Substitutions in a minibinder against a Paludibaculum DinB family protein

The starting design was a 74-residue helical minibinder, modelled with its first and third helices lying against the target, a DinB family protein from Paludibaculum (the sequence may represent just one domain).

Target: MTAKNTEKQAIAVILTNRLAESGEKLAALAREYPEGKFETVPAAGTRTFGDVLRHVAFWNLYLAETVRGKKADGSANELPKSQYGTKTLAIRGLTESTSDAVAALRDLNGGLDAEKAAQAQGIVEHICEHYGQLAVYARLAGVVPPASRS

Starting binder: RDELEELMEEFLRLFIEAMADGNDDAAFRKLRKLAKKIVKADPSLRKELRSAMWAIQSARAENGDYPVEPEIDV

This is the structural model for those sequences.
């Protein structure tokens, strides 16, 4: 194994771990958000909590497809509410889509090129940005995010 | 209804704007100023606002020449 292959493998592990950790951090927050507010718009011009989760889950699956070399279609932008329309279903969509993207990255086993690494980092950033958004939703609802507790 | 709640709702709208366009420096500056105002009014919100600002700052740094602060000041 060359020094460059060892470097690529380390980067893939780091990005995969970041993806898994950020997805679980968001799921932990989502479990504590009030079920009665999940599908309520918290401020004019924003997505509901559930719509944000369906949006994040969609792009996790998008990453999984692109990493596997498939031509993913971004036009839907969100998982369908008809299938993921409750708190339980939206959280399942998030956790299953995160696991699928993690599996796709792990299956590369050192085949991570610069383009796929950039795409994976972009999805980690996407999860982290929406976590920041939803942490504010939680505070508006009187919930202290689990990750903010000492 | 109260002033703090209104500030937080405005923060969410600006946050969405800043996410939609990572090169919108004006939106980012407004968002940071608003975060500082919110934290001054209620310091218990610091962790959430710092985390949200860090996420936006980190994403923008990959596309620009801006240094990333280890802990963004809010």
């Amino acid at each position: 194994m060359t020094a460059k292959n060892t470097e690529k493998q380390a980067i893939a592990v780091i990005l995969t771990n970041r993806l898994a950790e950020s997805g679980e951090k968001l799921a932990a927050l989502a479990r504590e958000y009030p079920e009665g507010k999940f599908e309520t718009v918290p401020a004019a011009g924003t997505r509901t909590f559930g719509d944000v989760l369906r949006h994040v889950a969609f792009w996790n699956l998008y990453l999984a497809e692109t990493v596997r070399g498939k031509k993913a279609d971004g036009s839907a932008n969100e998982l369908p509410k008809s299938q993921y329309g409750t708190k339980t279903l939206a959280i399942r969509g998030l956790t299953e889509s995160t696991s699928d993207a993690v599996a796709a990255l792990r299956d590369l086993n050192g085949g991570l090129d610069a383009e796929k690494a950039a795409q994976a980092q972009g999805i980690v950033e996407h999860i982290c940005e929406h976590y920041g958004q939803l942490a504010v939703y939680a505070r508006l609802a009187g919930v202290v995010p689990p990750a903010s507790r000492s | 209804r109260d002033e703090l709640e209104e500030l937080m709702e405005e923060f969410l709208r600006l946050f969405i704007e800043a996410m939609a366009d990572g090169n919108d420096d004006a939106a980012f500056r407004k968002l940071r100023k608003l975060a500082k105002k919110i934290v001054k009014a209620d310091p218990s919100l610091r962790k959430e606002l710092r985390s949200a600002m860090w996420a936006i700052q980190s994403a923008r740094a990959e596309n620009g020449d801006y240094p990333v602060e280890p802990e963004i000041d809010v």

Most of the site lay along the target's helix from E125 to L140, flanked by its P42 to T46 loop and the stretch from P145 to S148. On binder helix 1, M8, F11 and L12 covered target V136, Y137, R139 and L140, E9 and I16 reached the loop, and F15 and M19 lay near target E129. On helix 3, S44, L45 and E48 gathered around target R139, and K47 met target S148. Further along, A52, A55, I56 and A59 faced target C128, E129 and G132, and binder E62 sat near target E125.

All structures here were computed, and every effect on binding reflects a model's assessment of the interface, not a measurement. Substitutions always refer to the binder, and each mutant was built on and compared with the incumbent, the best design up to that point.

1. K47->A with E48->L came out far behind in the prediction. Binder E48 had formed a salt bridge with target R139, hydrogen-bonded to S148 and rested against A135 and P145, while binder K47 had bonded to the S148 backbone. Alanine and leucine side chains can make none of those polar interactions. The mutant had no reliable placement on the target, plausibly because this polar cluster had anchored helix 3.

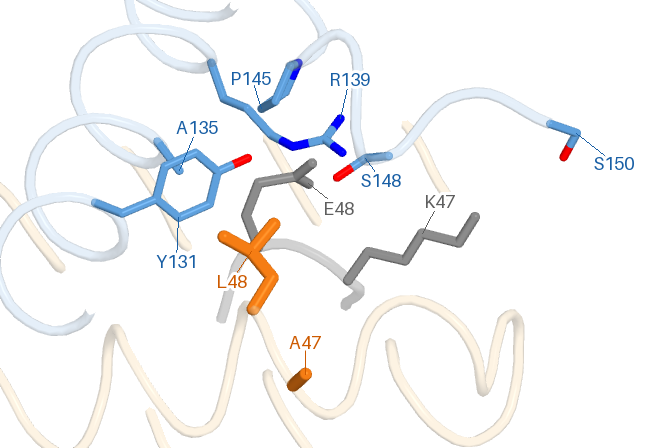
Binder K47->A and E48->L near target A135, R139, P145 and S148, with old side chains in gray, new ones in orange and target residues in blue. Only one of the repeated predictions is pictured each time, with dashes for its possible hydrogen bonds; only those that persist from model to model count as bonds in the text.

2. With R13->N and A55->M, the modelled interface deteriorated sharply. Binder R13 had only grazed target A43 and A44, whereas A55 had sat directly against C128 and E129. A methionine may have been too long for a spot where the helices approached so closely. The model could not settle on a binding arrangement, however, so crowding remained an inference.

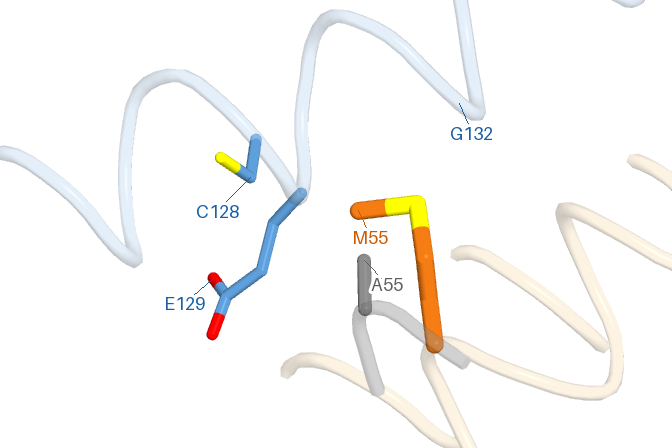
Binder A55->M beside target C128, E129 and G132.

3. I16->T and A59->M left the prediction essentially level, and the incumbent stayed. The smaller threonine only brushed target G45 and T46, where isoleucine had leaned on T46. M59 reached target E125 in place of alanine's contact with E129. The binder shifted, bringing its M8 onto target V136 and its L12 onto P42, but its K47 lost hold of S148. Gains and losses apparently cancelled.

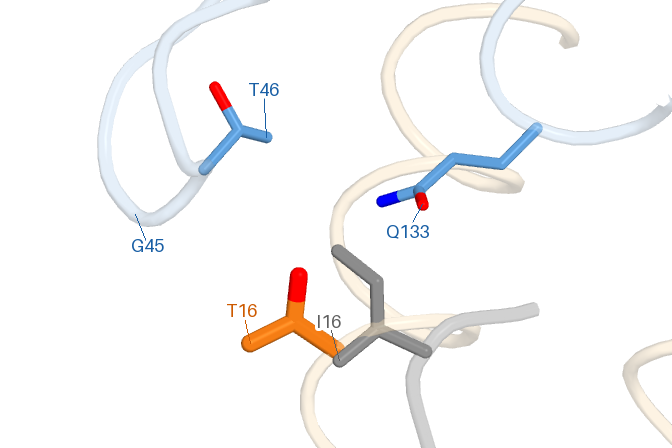
Binder I16->T near target G45, T46 and Q133.

4. M8->R plus E48->R was predicted to destabilize the complex severely. Binder M8 had lain against target R139 and L140, and E48 had paired with the charge of that same R139. The mutant put arginines on both sides of a target arginine while removing its acidic partner. Repulsion was a likely reason that no dependable docking emerged.

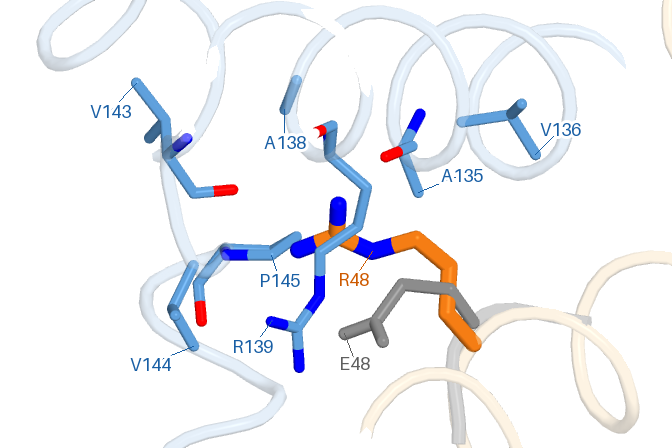
Binder E48->R, laid onto the earlier design's pose, among target A135, V136, R139 and P145.

5. The calculation strongly disfavored I16->M with E48->Q. Glutamine kept roughly the shape of glutamate and could still hydrogen-bond, but lacked the charge for a salt bridge with target R139. Methionine replaced a branched side chain against target T46 with a longer, more flexible one. The binder's position became uncertain, as with the earlier losses of the acid at 48, though each of those mutants also carried a second substitution.

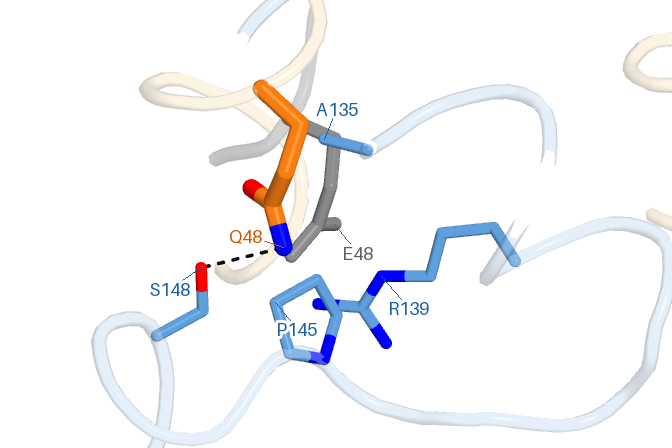
Binder E48->Q beside target A135, R139, P145 and S148.

6. F15->Y and A55->N fell well behind the incumbent in the prediction. Binder Y15 kept phenylalanine's contacts with target E129 and Q133, added G132 and hydrogen-bonded to the E129 backbone. N55 likewise bonded to the backbone of target C128. Meanwhile binder A52 came off target G132, and E48 came off A135. The larger polar groups may have propped the helices apart, and a hydrogen bond at a buried site often fails to repay the cost of shedding water.

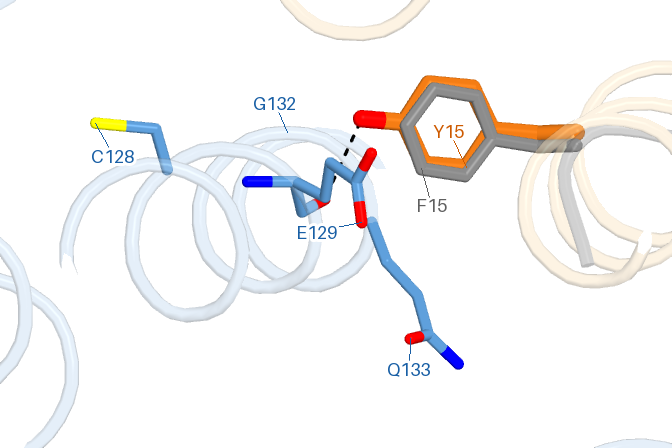
Binder F15->Y near target C128, E129, G132 and Q133.

7. M8->L and R13->K made the modelled interface much worse. Both were chemically conservative, yet the model no longer placed the binder with confidence. Branched leucine might have fitted against target R139 and L140 less well than flexible methionine, and binder R13 had made only glancing contact with the target loop. The old contacts did not really explain a loss this large.

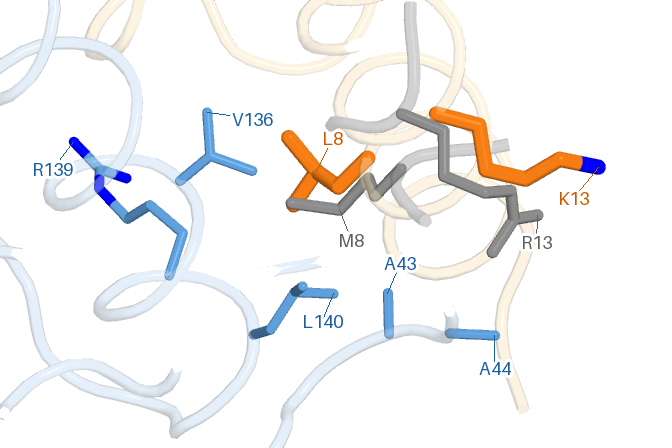
Binder M8->L and R13->K with target A43, A44, V136, R139 and L140.

8. L45->N with A59->E was disfavored by the calculation. Binder L45 had rested on target R139, which the shorter, polar asparagine hardly reached. Position 59 had faced target E129, an unpromising neighbor for another acid. The binder adopted a different pose, with E59 faintly touching target R47, so lost packing and charge repulsion may both have contributed.

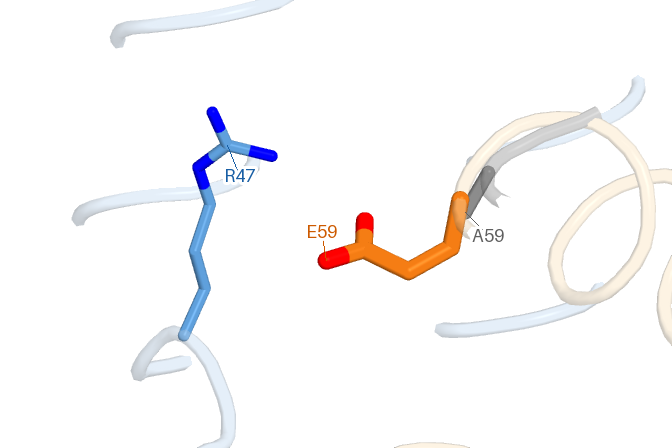
Binder A59->E near target R47, with the old binder laid onto the new pose.

9. For M19->W and A52->L, the prediction was a large drop. Binder M19 had touched target E129 and H130, and A52 had sat over G132, where the absence of a side chain lets a partner helix come close. The mutant moved to another surface, with W19 against target K8, I11 and residues around D113, and L52 against target E7, A10 and I11. The added bulk probably did not fit the original site.

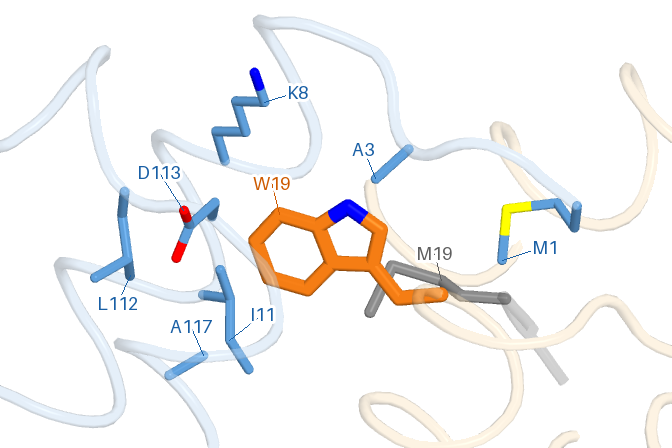
Binder M19->W near target K8, I11, L112, D113 and A117, with the old binder laid onto the new pose.

10. With E48->D and E62->R, the modelled interface improved, and this mutant became the incumbent. Aspartate, though shorter, kept the salt bridge to target R139, the hydrogen bond to S148 and the contacts with A135 and P145. At binder position 62, an acid close to target E125 gave way to an arginine that formed salt bridges with E125 and E129. Elsewhere, binder W54 settled on target C128, L12 reached P42 and K47 bonded to the A147 backbone, while M8, E9 and F15 each gave up some contact. Turning repulsion into attraction was the most evident explanation, but neither substitution was tested alone.

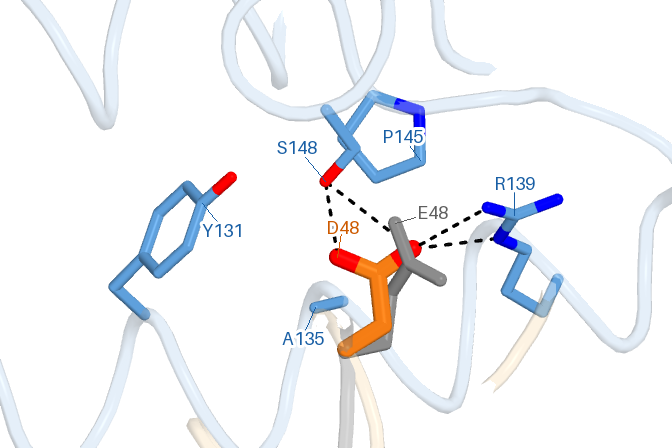
Binder E48->D among target Y131, A135, R139, P145 and S148.

11. M8->F and D48->E came out behind in the prediction. The restored glutamate still engaged target R139 and S148 but missed A135, and F8 lay on R139 where methionine had been on L140. The pose shifted, pulling binder F11 off target V136 and binder L12 off P42 and Y137, with new contacts forming in their place. The rigid ring may have disturbed the seating of helix 1, although the longer acid could also have played a part.

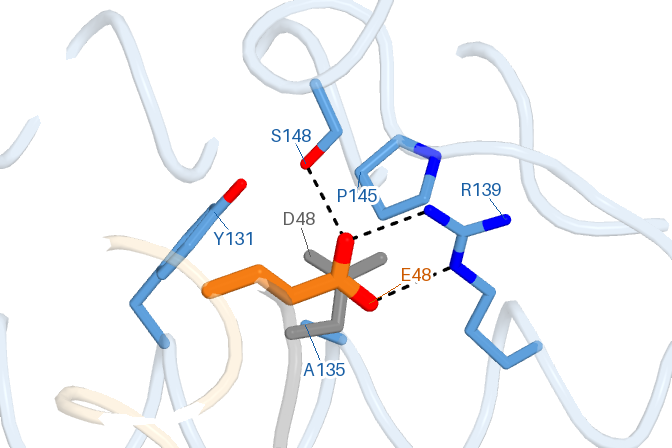
Binder D48->E with target Y131, A135, R139, P145 and S148.

12. E9->V together with I16->V was predicted to stabilize the complex, and both were carried forward. Binder E9 had scarcely reached target L140, whereas valine nestled against both A43 and L140, a nonpolar surface better suited to it than to a carboxylate. V16 kept the contact with target T46 using a smaller side chain. Binder E5 also gained target L140, M8 regained R139 and L12 added A43, suggesting that the pair let helix 1 sit more snugly.

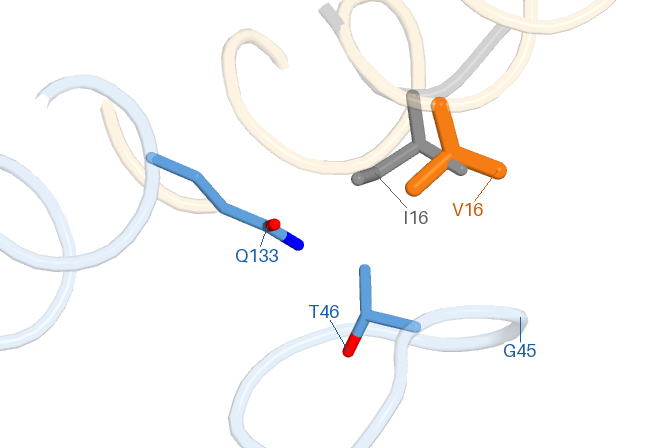
Binder I16->V beside target G45, T46 and Q133.

13. The modelled interface deteriorated with L14->A and S58->R. In the incumbent, binder S58 had hydrogen-bonded to target E129. Arginine might have seemed a natural partner for that acid, but it only skimmed target C128, and binder W54 lost its hold on C128 and E129. Position 14 made no lasting target contact in either form, so any effect there was probably indirect, perhaps through the binder's own packing.

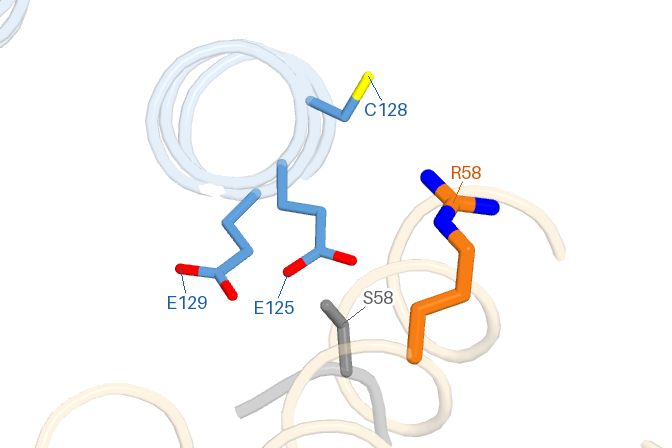
Binder S58->R near target E125, C128 and E129.

14. K30->R and L45->I made no appreciable difference to the prediction and were not kept. Binder position 30, on helix 2, stayed clear of the target with either basic residue. Isoleucine at 45 lay against target R139 as leucine had. Set beside the asparagine in mutant 8, this suggested that nonpolar bulk mattered more there than exact branching.

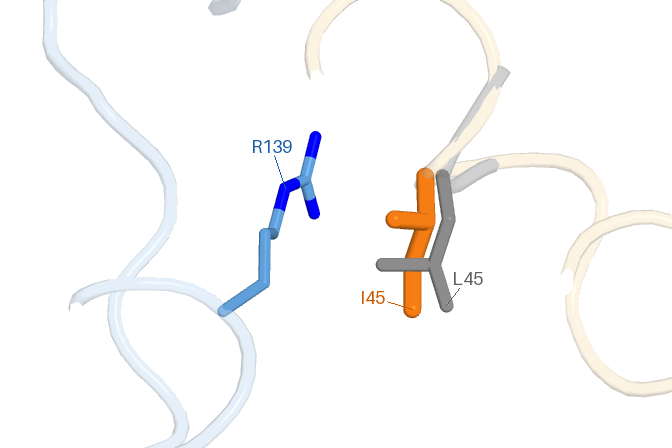
Binder L45->I next to target R139.

15. L12->E with S58->T was heavily disfavored by the calculation. Binder L12 had filled a largely nonpolar patch formed by target P42, A43, V136 and Y137, where burying a charge would be costly. Threonine kept the hydroxyl that S58 had offered target E129, but added a methyl group. No trustworthy pose remained, and the glutamate was the likelier cause on chemical grounds.

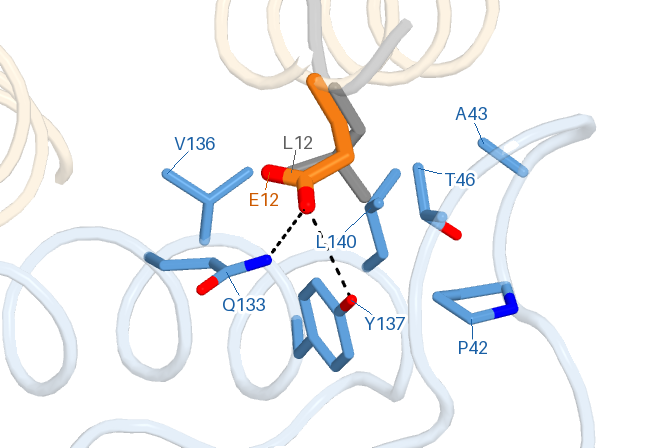
Binder L12->E surrounded by target P42, A43, V136, Y137 and L140.

16. V9->K and R13->Q came out about even with the incumbent in the prediction, so it stood. Lysine kept valine's contacts with target A43 and L140, presumably through its hydrocarbon stem. Binder Q13 rested on target A43 and hydrogen-bonded to the A44 backbone, while binder L12 lost A43. This edge of the interface seemed tolerant, and the new bond brought no net gain.

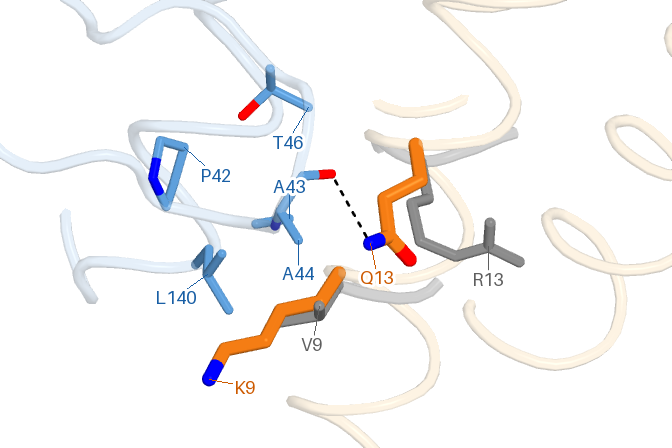
Binder V9->K and R13->Q near target P42, A43, A44 and L140.

17. F15->Y paired with A59->R was predicted to destabilize the complex. Tyrosine again bonded to the backbone of target E129, and R59 formed a salt bridge with that residue's side chain, which alanine had hardly touched. At the other end of the site, binder E5, M8 and V9 lost contact with target L140, R139 and A43 respectively. The additions around E129 may have tilted helix 1 away from that packing.

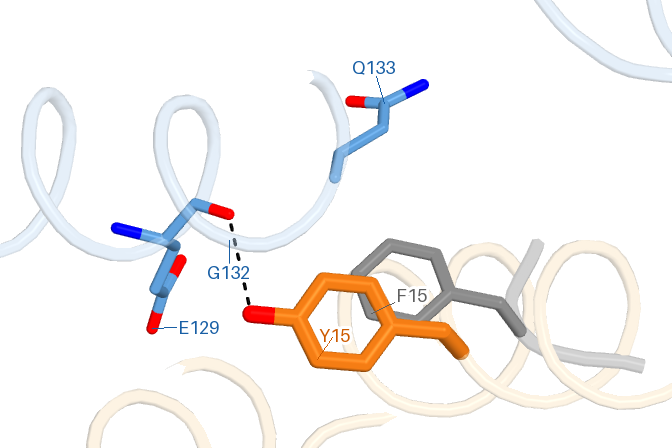
Binder F15->Y beside target E129, G132 and Q133.

The best design overall was mutant 12, carrying E9->V, I16->V, E48->D and E62->R. It came out far ahead of the start in the prediction, with a confidently modelled interface.

Final binder: RDELEELMVEFLRLFVEAMADGNDDAAFRKLRKLAKKIVKADPSLRKDLRSAMWAIQSARARNGDYPVEPEIDV

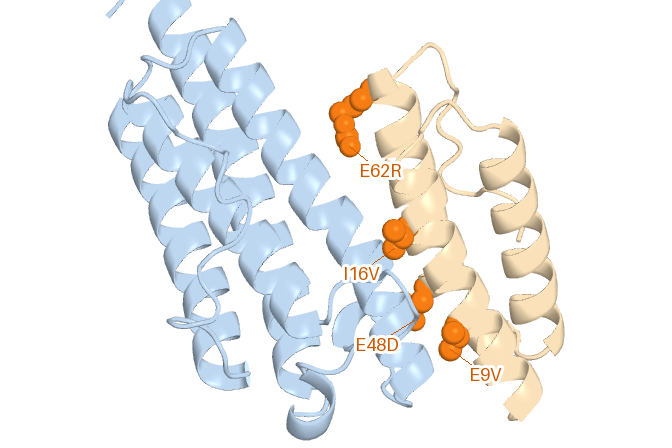
The whole final complex, with the target in pale blue, the binder in pale orange and side chains that differ from the start as orange spheres.

Taken together, the predictions favored opposite charges at the two ends of the site, though every mutant paired substitutions and single-position preferences remained inferences. An acid at binder 48, aspartate in the best design, matched target R139 and S148, supported by S44, K47 and a leucine or isoleucine at 45. Arginine at binder 62 matched target E125 and E129, with S58 bonding to E129 and W54 covering C128. On helix 1, the predictions favored nonpolar M8, F11 and L12 over the target's P42, A43, V136, Y137 and L140, phenylalanine at 15 against Q133, and compact valines at 9 and 16, although lysine was tolerated at 9.

The calculations argued against removing the acid at 48, putting a charge at 12, replacing M8 or S58, or enlarging the alanines at 52 and 55. Mutants with Y15 or with either charge at 59 also fell behind. Extra hydrogen bonds and salt bridges were not favored when they came at the expense of the existing close packing.